Student: What is the target?

Tutor: It is a protein from Schleiferilactobacillus shenzhenensis containing an RNA polymerase sigma-70 region 2 domain. The site is mostly helical, with some loop residues.

Student: Here is the target sequence: MSIMAPGELWAAGFAAAQEEEKLINGAVKRAGRSFGVFAREDLVQEAMLIFAECYVAEQPVTEQEWAAFRPRVYQKIRWVLGDLRRRENWWQERQASEILAADGAPAAPELTDLCLLLRGASHDVREKAIVEEHWLRDVPLQTVADHLGLSIRTMRNARNKLRRRLLSDDKRPLS

And here is the starting design, a 68-residue minibinder: DLKKEVKKLEKLVAKEAPDSKELQELMKEIVKFVDNIKDDDKKGKKTAELMFKWFKKQLRKYLRKKKQ

Here is the predicted structure of the unmutated complex.
Amino acid sequence: MSIMAPGELWAAGFAAAQEEEKLINGAVKRAGRSFGVFAREDLVQEAMLIFAECYVAEQPVTEQEWAAFRPRVYQKIRWVLGDLRRRENWWQERQASEILAADGAPAAPELTDLCLLLRGASHDVREKAIVEEHWLRDVPLQTVADHLGLSIRTMRNARNKLRRRLLSDDKRPLS
Amino acid sequence: DLKKEVKKLEKLVAKEAPDSKELQELMKEIVKFVDNIKDDDKKGKKTAELMFKWFKKQLRKYLRKKKQ
């Protein structure tokens, strides 16, 4: 995809995304309940990026153009976020065996950046179960807790710590 | 601090993507946008954060293409 559009246009797109909060929140809600590692705030940010990309491509100006644009960008956000969720499920079936076969050398990020991040962050059996069952397979956390013989409170605490660790790593671009 | 993050990103682009005129021009425009943000402009600061996140994704895509 070309990024030849001027930075002013991108800034306008991100500003417009902030004005369309109801549309973005609605699309995130319709895309699904849970996307594993990502908090709702992170999904909203991803939706704003998608919004801005569509805005730069279509550049709605008139009220009529905006009326046509909003349903299209709403559906695009739903579709892209839904695809992200499907790729996480696919990770459990395919990338788990490919990643486990690797020696831990982080040399191939193009297909499994999210999977590699999740694998690298999980430190113990609780966190591995959160990644493998709760996030990648959409198993309710209570069910995962029952599977391990642990309380839901214990699993929620582990999930929160794992999320915080992943968000800290997300602050280091390209590292 | 936005200005600190912009400087880090500017150096990274110059090092990793010196031959991408598109990324270099976009980086310059992002620097200009950040320089014009007033201290009390919360919407402008949020816009800059989104632009950083988006730009980092573009740089990562470029680097993956270059390795292929």

Tutor: All structures and binding effects here are computed, not observed. Each step changes the binder and is compared with the parent sequence, the best design so far.

Student: Is binding preserved, improved or reduced following T47N?

Tutor: Sharply reduced, in the prediction. On the binder's third helix, T47 rests against target A11 and hydrogen-bonds to Q18. Asparagine yields no reliable pose, perhaps because it lacks threonine's compact, partly nonpolar shape.

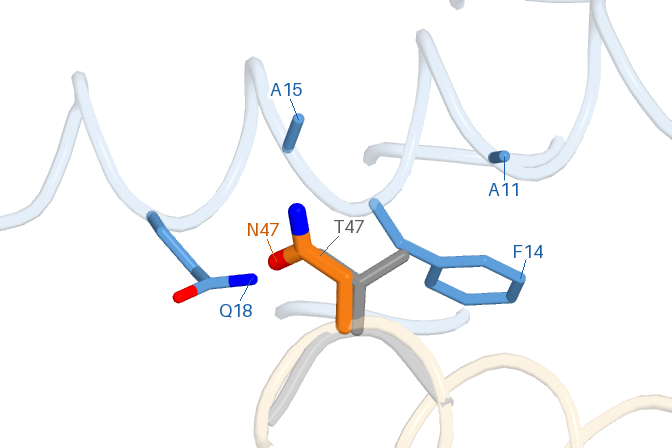
T47N overlaid on the parent's pose near target A11 and Q18, with the old side chain gray, the new orange and target residues blue. Only one of the repeated predictions is pictured each time, with dashes for its possible hydrogen bonds; some don't hold up in repeat predictions, and the text doesn't count them.

Student: In which direction does K57R push binding?

Tutor: Upward, as modelled, so it enters the parent sequence. Both side chains form a salt bridge with target E46. The binder shifts, losing packing from this position to target L49 and from its K43 to target A15 and E19, so the contacts don't explain the gain.

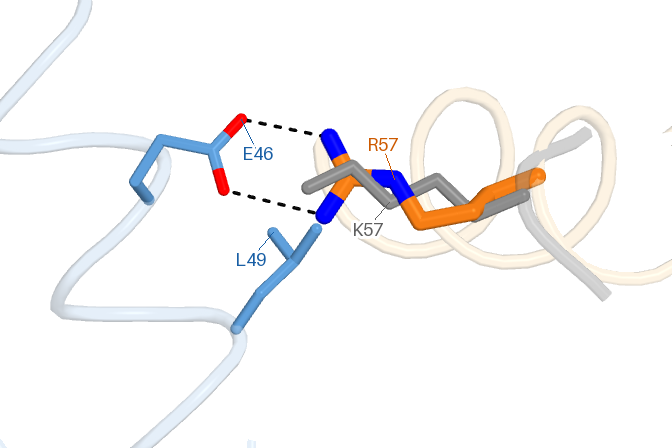
K57R beside target E46 and L49.

Student: Hypothetically, would K53Y/W54L make this binder worse or better?

Tutor: Worse, by prediction. In helix 3, tyrosine trades lysine's hydrogen bond to target Q45 for one to E46. Leucine keeps tryptophan's contacts with target W10 and F14, losing M4 and gaining L49. Its smaller surface may matter, but either change could be responsible.

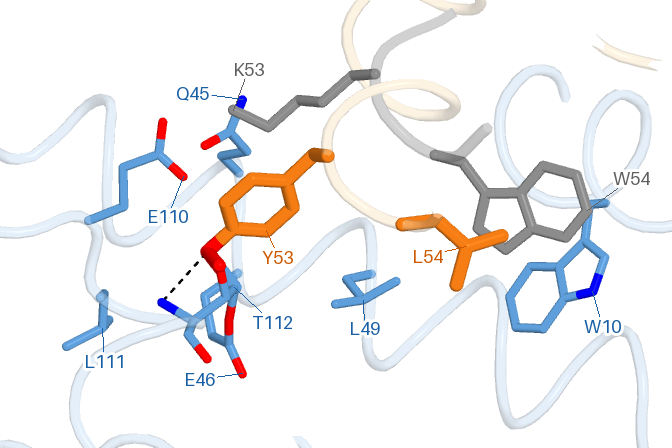
K53Y/W54L with target W10, Q45, E46 and L49.

Student: Would you expect T47N to destabilise the complex now that R57 is present?

Tutor: Yes, it is likely much destabilised. Again no dependable pose emerges, so R57 doesn't appear to compensate for losing threonine's fit against target A11 and Q18.

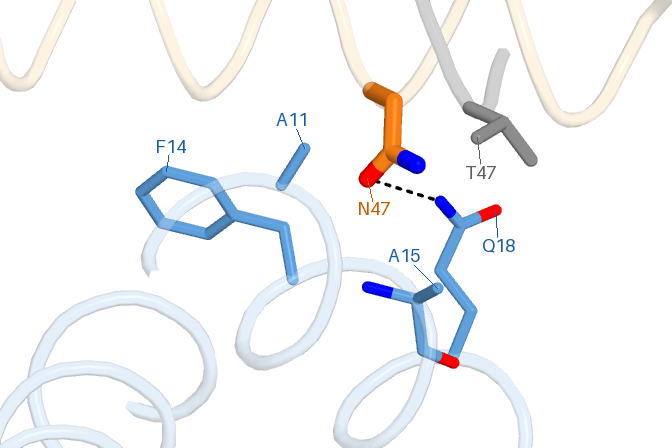
T47N near target A11, F14, A15 and Q18.

Student: Does E29D weaken or strengthen binding?

Tutor: It strengthens predicted binding, and the parent sequence takes it. This helix 2 residue keeps its hydrogen bond to the backbone of target G7 but leaves P6. The shorter side chain may hold that bond with less flexibility to lose.

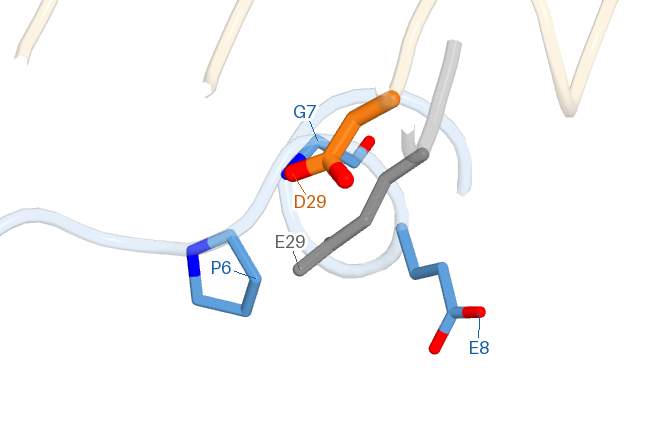
E29D beside target P6, G7 and E8.

Student: What would you expect from L26I/D29E?

Tutor: Much weaker binding, probably. Binder L26 grazes target M4, A5, G7 and W10, whereas isoleucine only brushes P6. Glutamate reaches target A5 and P6, while binder E22 loses M4. Undoing the previous gain may contribute, as may isoleucine's different branching.

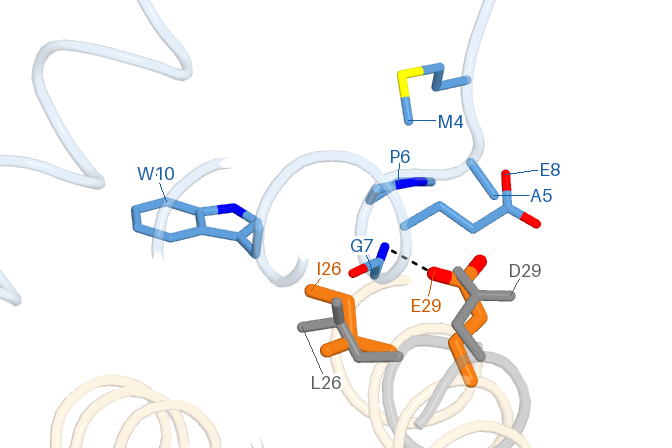
L26I/D29E along target M4 to W10.

Student: Does K43E preserve, improve or reduce binding?

Tutor: It greatly reduces computed binding. Binder K43, in helix 3, forms a salt bridge with target E19 and a backbone hydrogen bond with Q18. Glutamate loses both and puts a negative charge beside E19, suggesting repulsion.

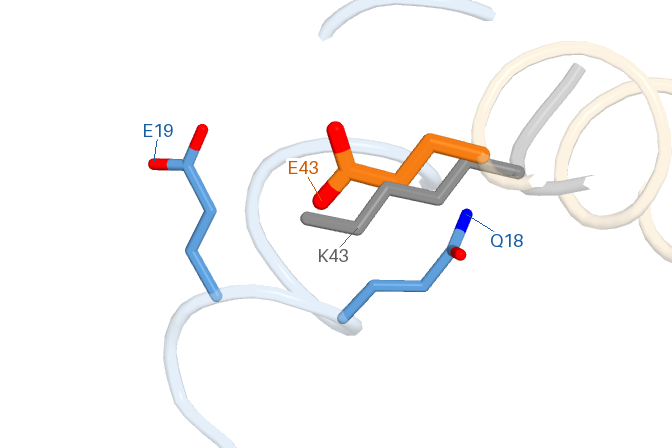
K43E facing target Q18 and E19.

Student: Which way does E22V/F33W push binding?

Tutor: Downward, in the model. Both sit in helix 2. Valine gives up glutamate's packing against target M4, and tryptophan meets target A11 just as phenylalanine does. Binder L26 gains target P6, but the contacts don't single out a cause.

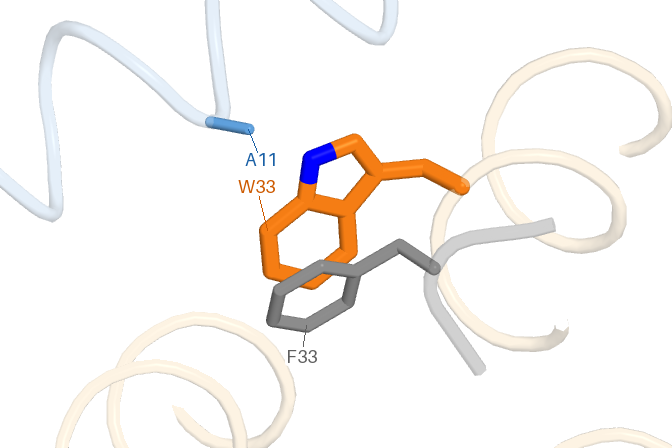
F33W beside target A11.

Student: Would L26N/W54G make the binder worse or better?

Tutor: Far worse, as predicted, with no trustworthy pose. Glycine removes the ring lying against target W10 and F14 and can loosen a helix, while asparagine makes position 26 polar. Either could hurt.

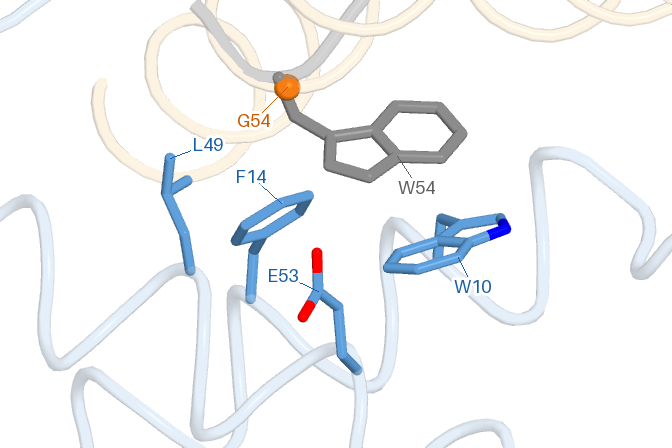
W54G overlaid on the parent's pose near target W10 and F14.

Student: Would you expect D29Y/K53L to destabilise the complex?

Tutor: No, it is likely stabilised, and both changes join the parent sequence. Tyrosine exchanges the backbone hydrogen bond for packing across target G7, E8 and A11. Leucine drops lysine's polar links to target Q45 and E46, lying against Q45 and L49. Binder L50 also gains target L49, and binder M51 gains W10. Broader nonpolar contact may explain this, though the credit is shared.

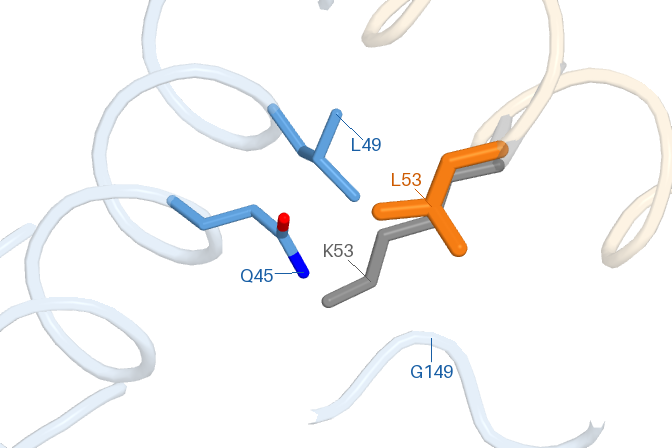
K53L beside target Q45 and L49, with the old binder overlaid on the new pose.

Student: Is binding weakened or strengthened by L53K/W54G?

Tutor: Severely weakened, the prediction says, and no pose is reliable. Leucine's packing on target Q45 and L49 goes, along with tryptophan's on W10 and F14. Earlier parents accommodate K53, so I suspect the glycine, though it never appears alone.

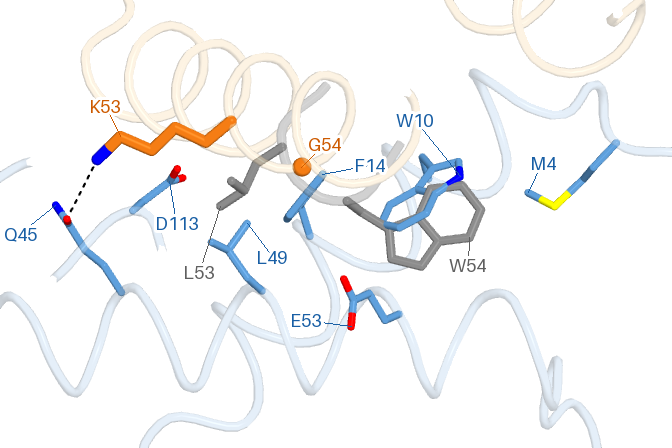
L53K/W54G with target W10, F14, Q45 and L49.

Student: What should I expect if L26K is applied?

Tutor: Expect much weaker binding. Binder L26 now packs against target M4, but lysine merely skims P6, and binder M51 loses target W10. A charge may suit this nonpolar edge poorly.

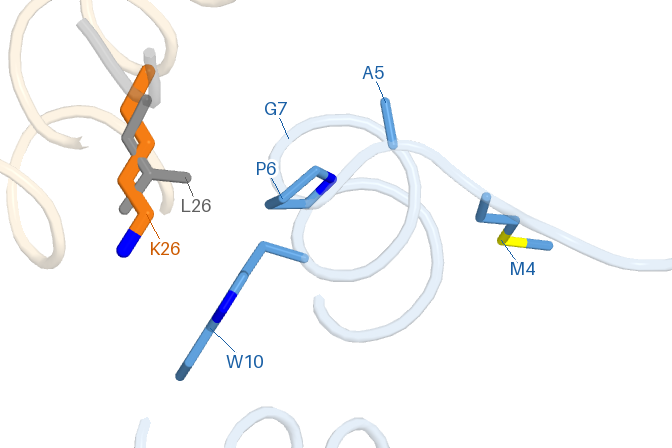
L26K near target M4, P6 and W10.

Student: Following L50A, is binding preserved, improved or reduced?

Tutor: Heavily reduced, computationally, with no convincing pose. Binder L50, in helix 3, nestles against target F14, M48 and L49. Alanine is probably too short to fill that hydrophobic patch.

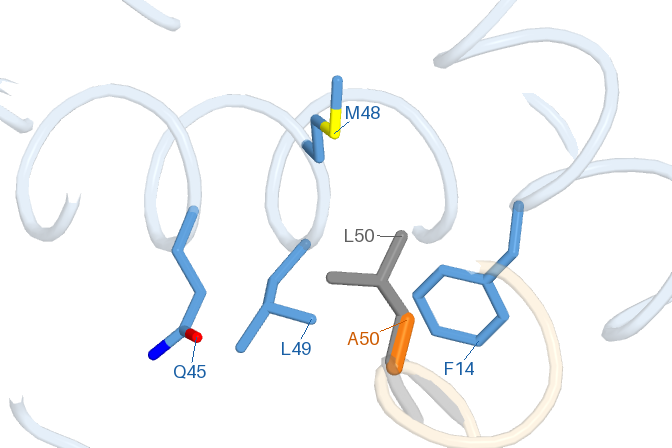
L50A overlaid on the parent's pose near target F14, M48 and L49.

Student: In which direction does L50F move binding?

Tutor: Steeply downward, as modelled. The ring keeps target F14 and M48 but swaps L49 for Q45, and the binder shifts. Together with alanine, this suggests that shape matters here as well as hydrophobicity.

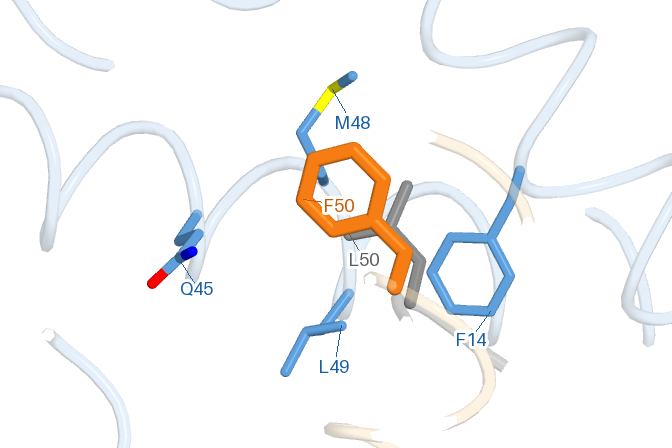
L50F among target F14, Q45, M48 and L49.

Student: Hypothetically, is the binder worse or better with L12M/T47H?

Tutor: Far worse, by prediction, and it cannot be placed confidently. L12, in helix 1, hardly reaches target I99. Histidine may be too bulky for threonine's spot by target A11 and Q18, but methionine's part is unresolved.

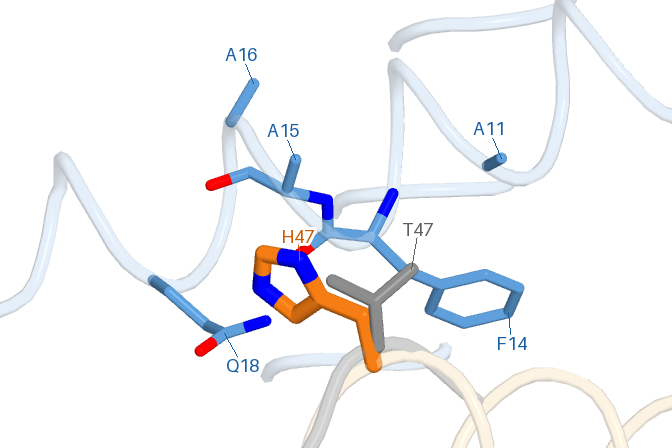
T47H overlaid on the parent's pose near target A11 and Q18.

Student: Would L50P destabilise the complex?

Tutor: Yes, probably severely, as no credible pose appears. Proline lacks leucine's reach toward target F14, M48 and L49, and it may also kink the binder's helix.

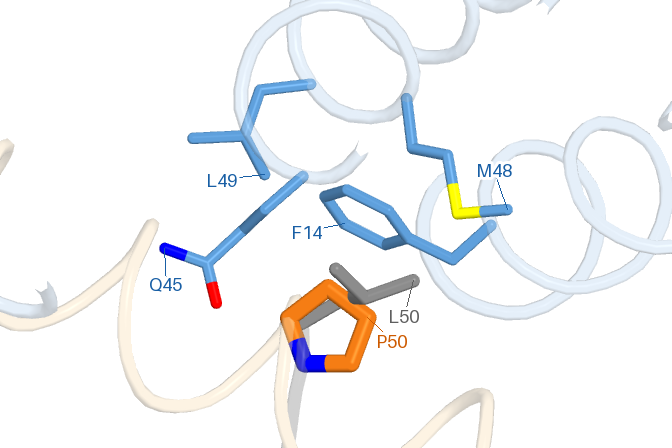
L50P overlaid on the parent's pose near target F14, M48 and L49.

Student: Does R60Q weaken or strengthen binding?

Tutor: Neither; predicted binding is about steady, and the parent sequence keeps R60. This helix 3 arginine only grazes target E93, R94 and L148, while glutamine settles against I99. The position seems peripheral.

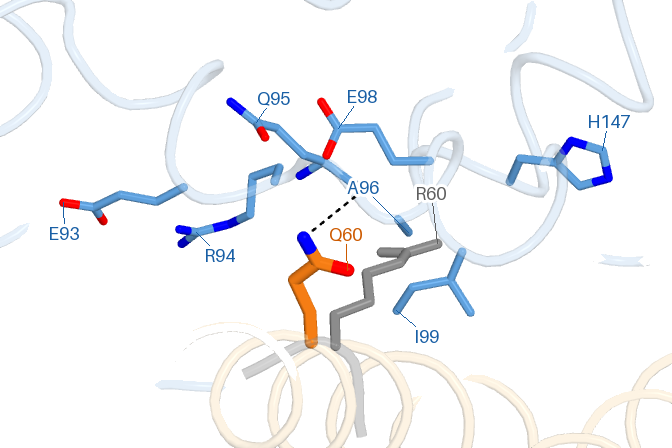
R60Q near target E93, R94 and I99.

Student: What would you expect with Y29F/M51Y?

Tutor: Much weaker binding, likely. Phenylalanine keeps tyrosine's contacts with target G7, E8 and A11. At position 51, tyrosine retains methionine's contacts with target W10, A11 and F14 and adds a hydrogen bond to G7's backbone. The pose shifts, so crowding is possible, but the contacts alone don't explain the loss.

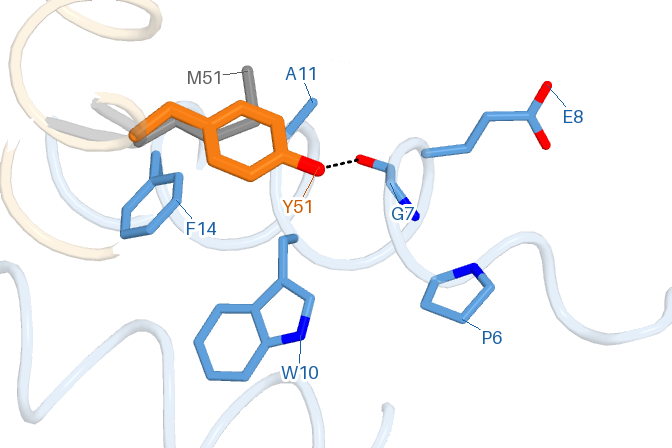
M51Y near target G7, W10, A11 and F14, with the old binder overlaid on the new pose.

Student: Which design comes out best?

Tutor: The one carrying E29Y/K53L/K57R relative to the start. It is predicted to bind far better, with a confidently modelled interface.

Its sequence is: DLKKEVKKLEKLVAKEAPDSKELQELMKYIVKFVDNIKDDDKKGKKTAELMFLWFKRQLRKYLRKKKQ

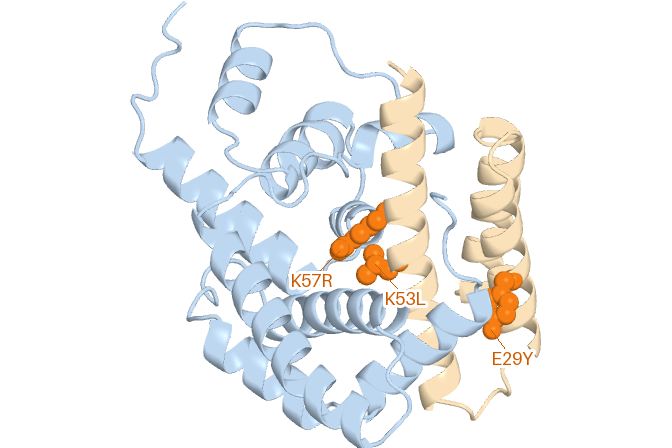
The final complex, with the target pale blue, the binder pale orange and side chains differing from the start as orange spheres.

Student: So what does this target want from a binder?

Tutor: The predictions favor a closely fitted hydrophobic face. Binder L50, M51, L53 and W54 cover target W10, F14, M48 and L49, while binder L26 meets target M4 and binder Y29 lies across target G7, E8 and A11. The case for leucine is clearest at 50 and 26, since the other positions in that face change mainly in pairs.

Around it, they favor a compact threonine at 47 for target A11 and Q18, lysine at 43 for target E19, and arginine at 57 for target E46. They disfavor a negative charge at 43, lysine at 26, asparagine at 47, alanine, phenylalanine or proline at 50, and probably losing the large ring at 54.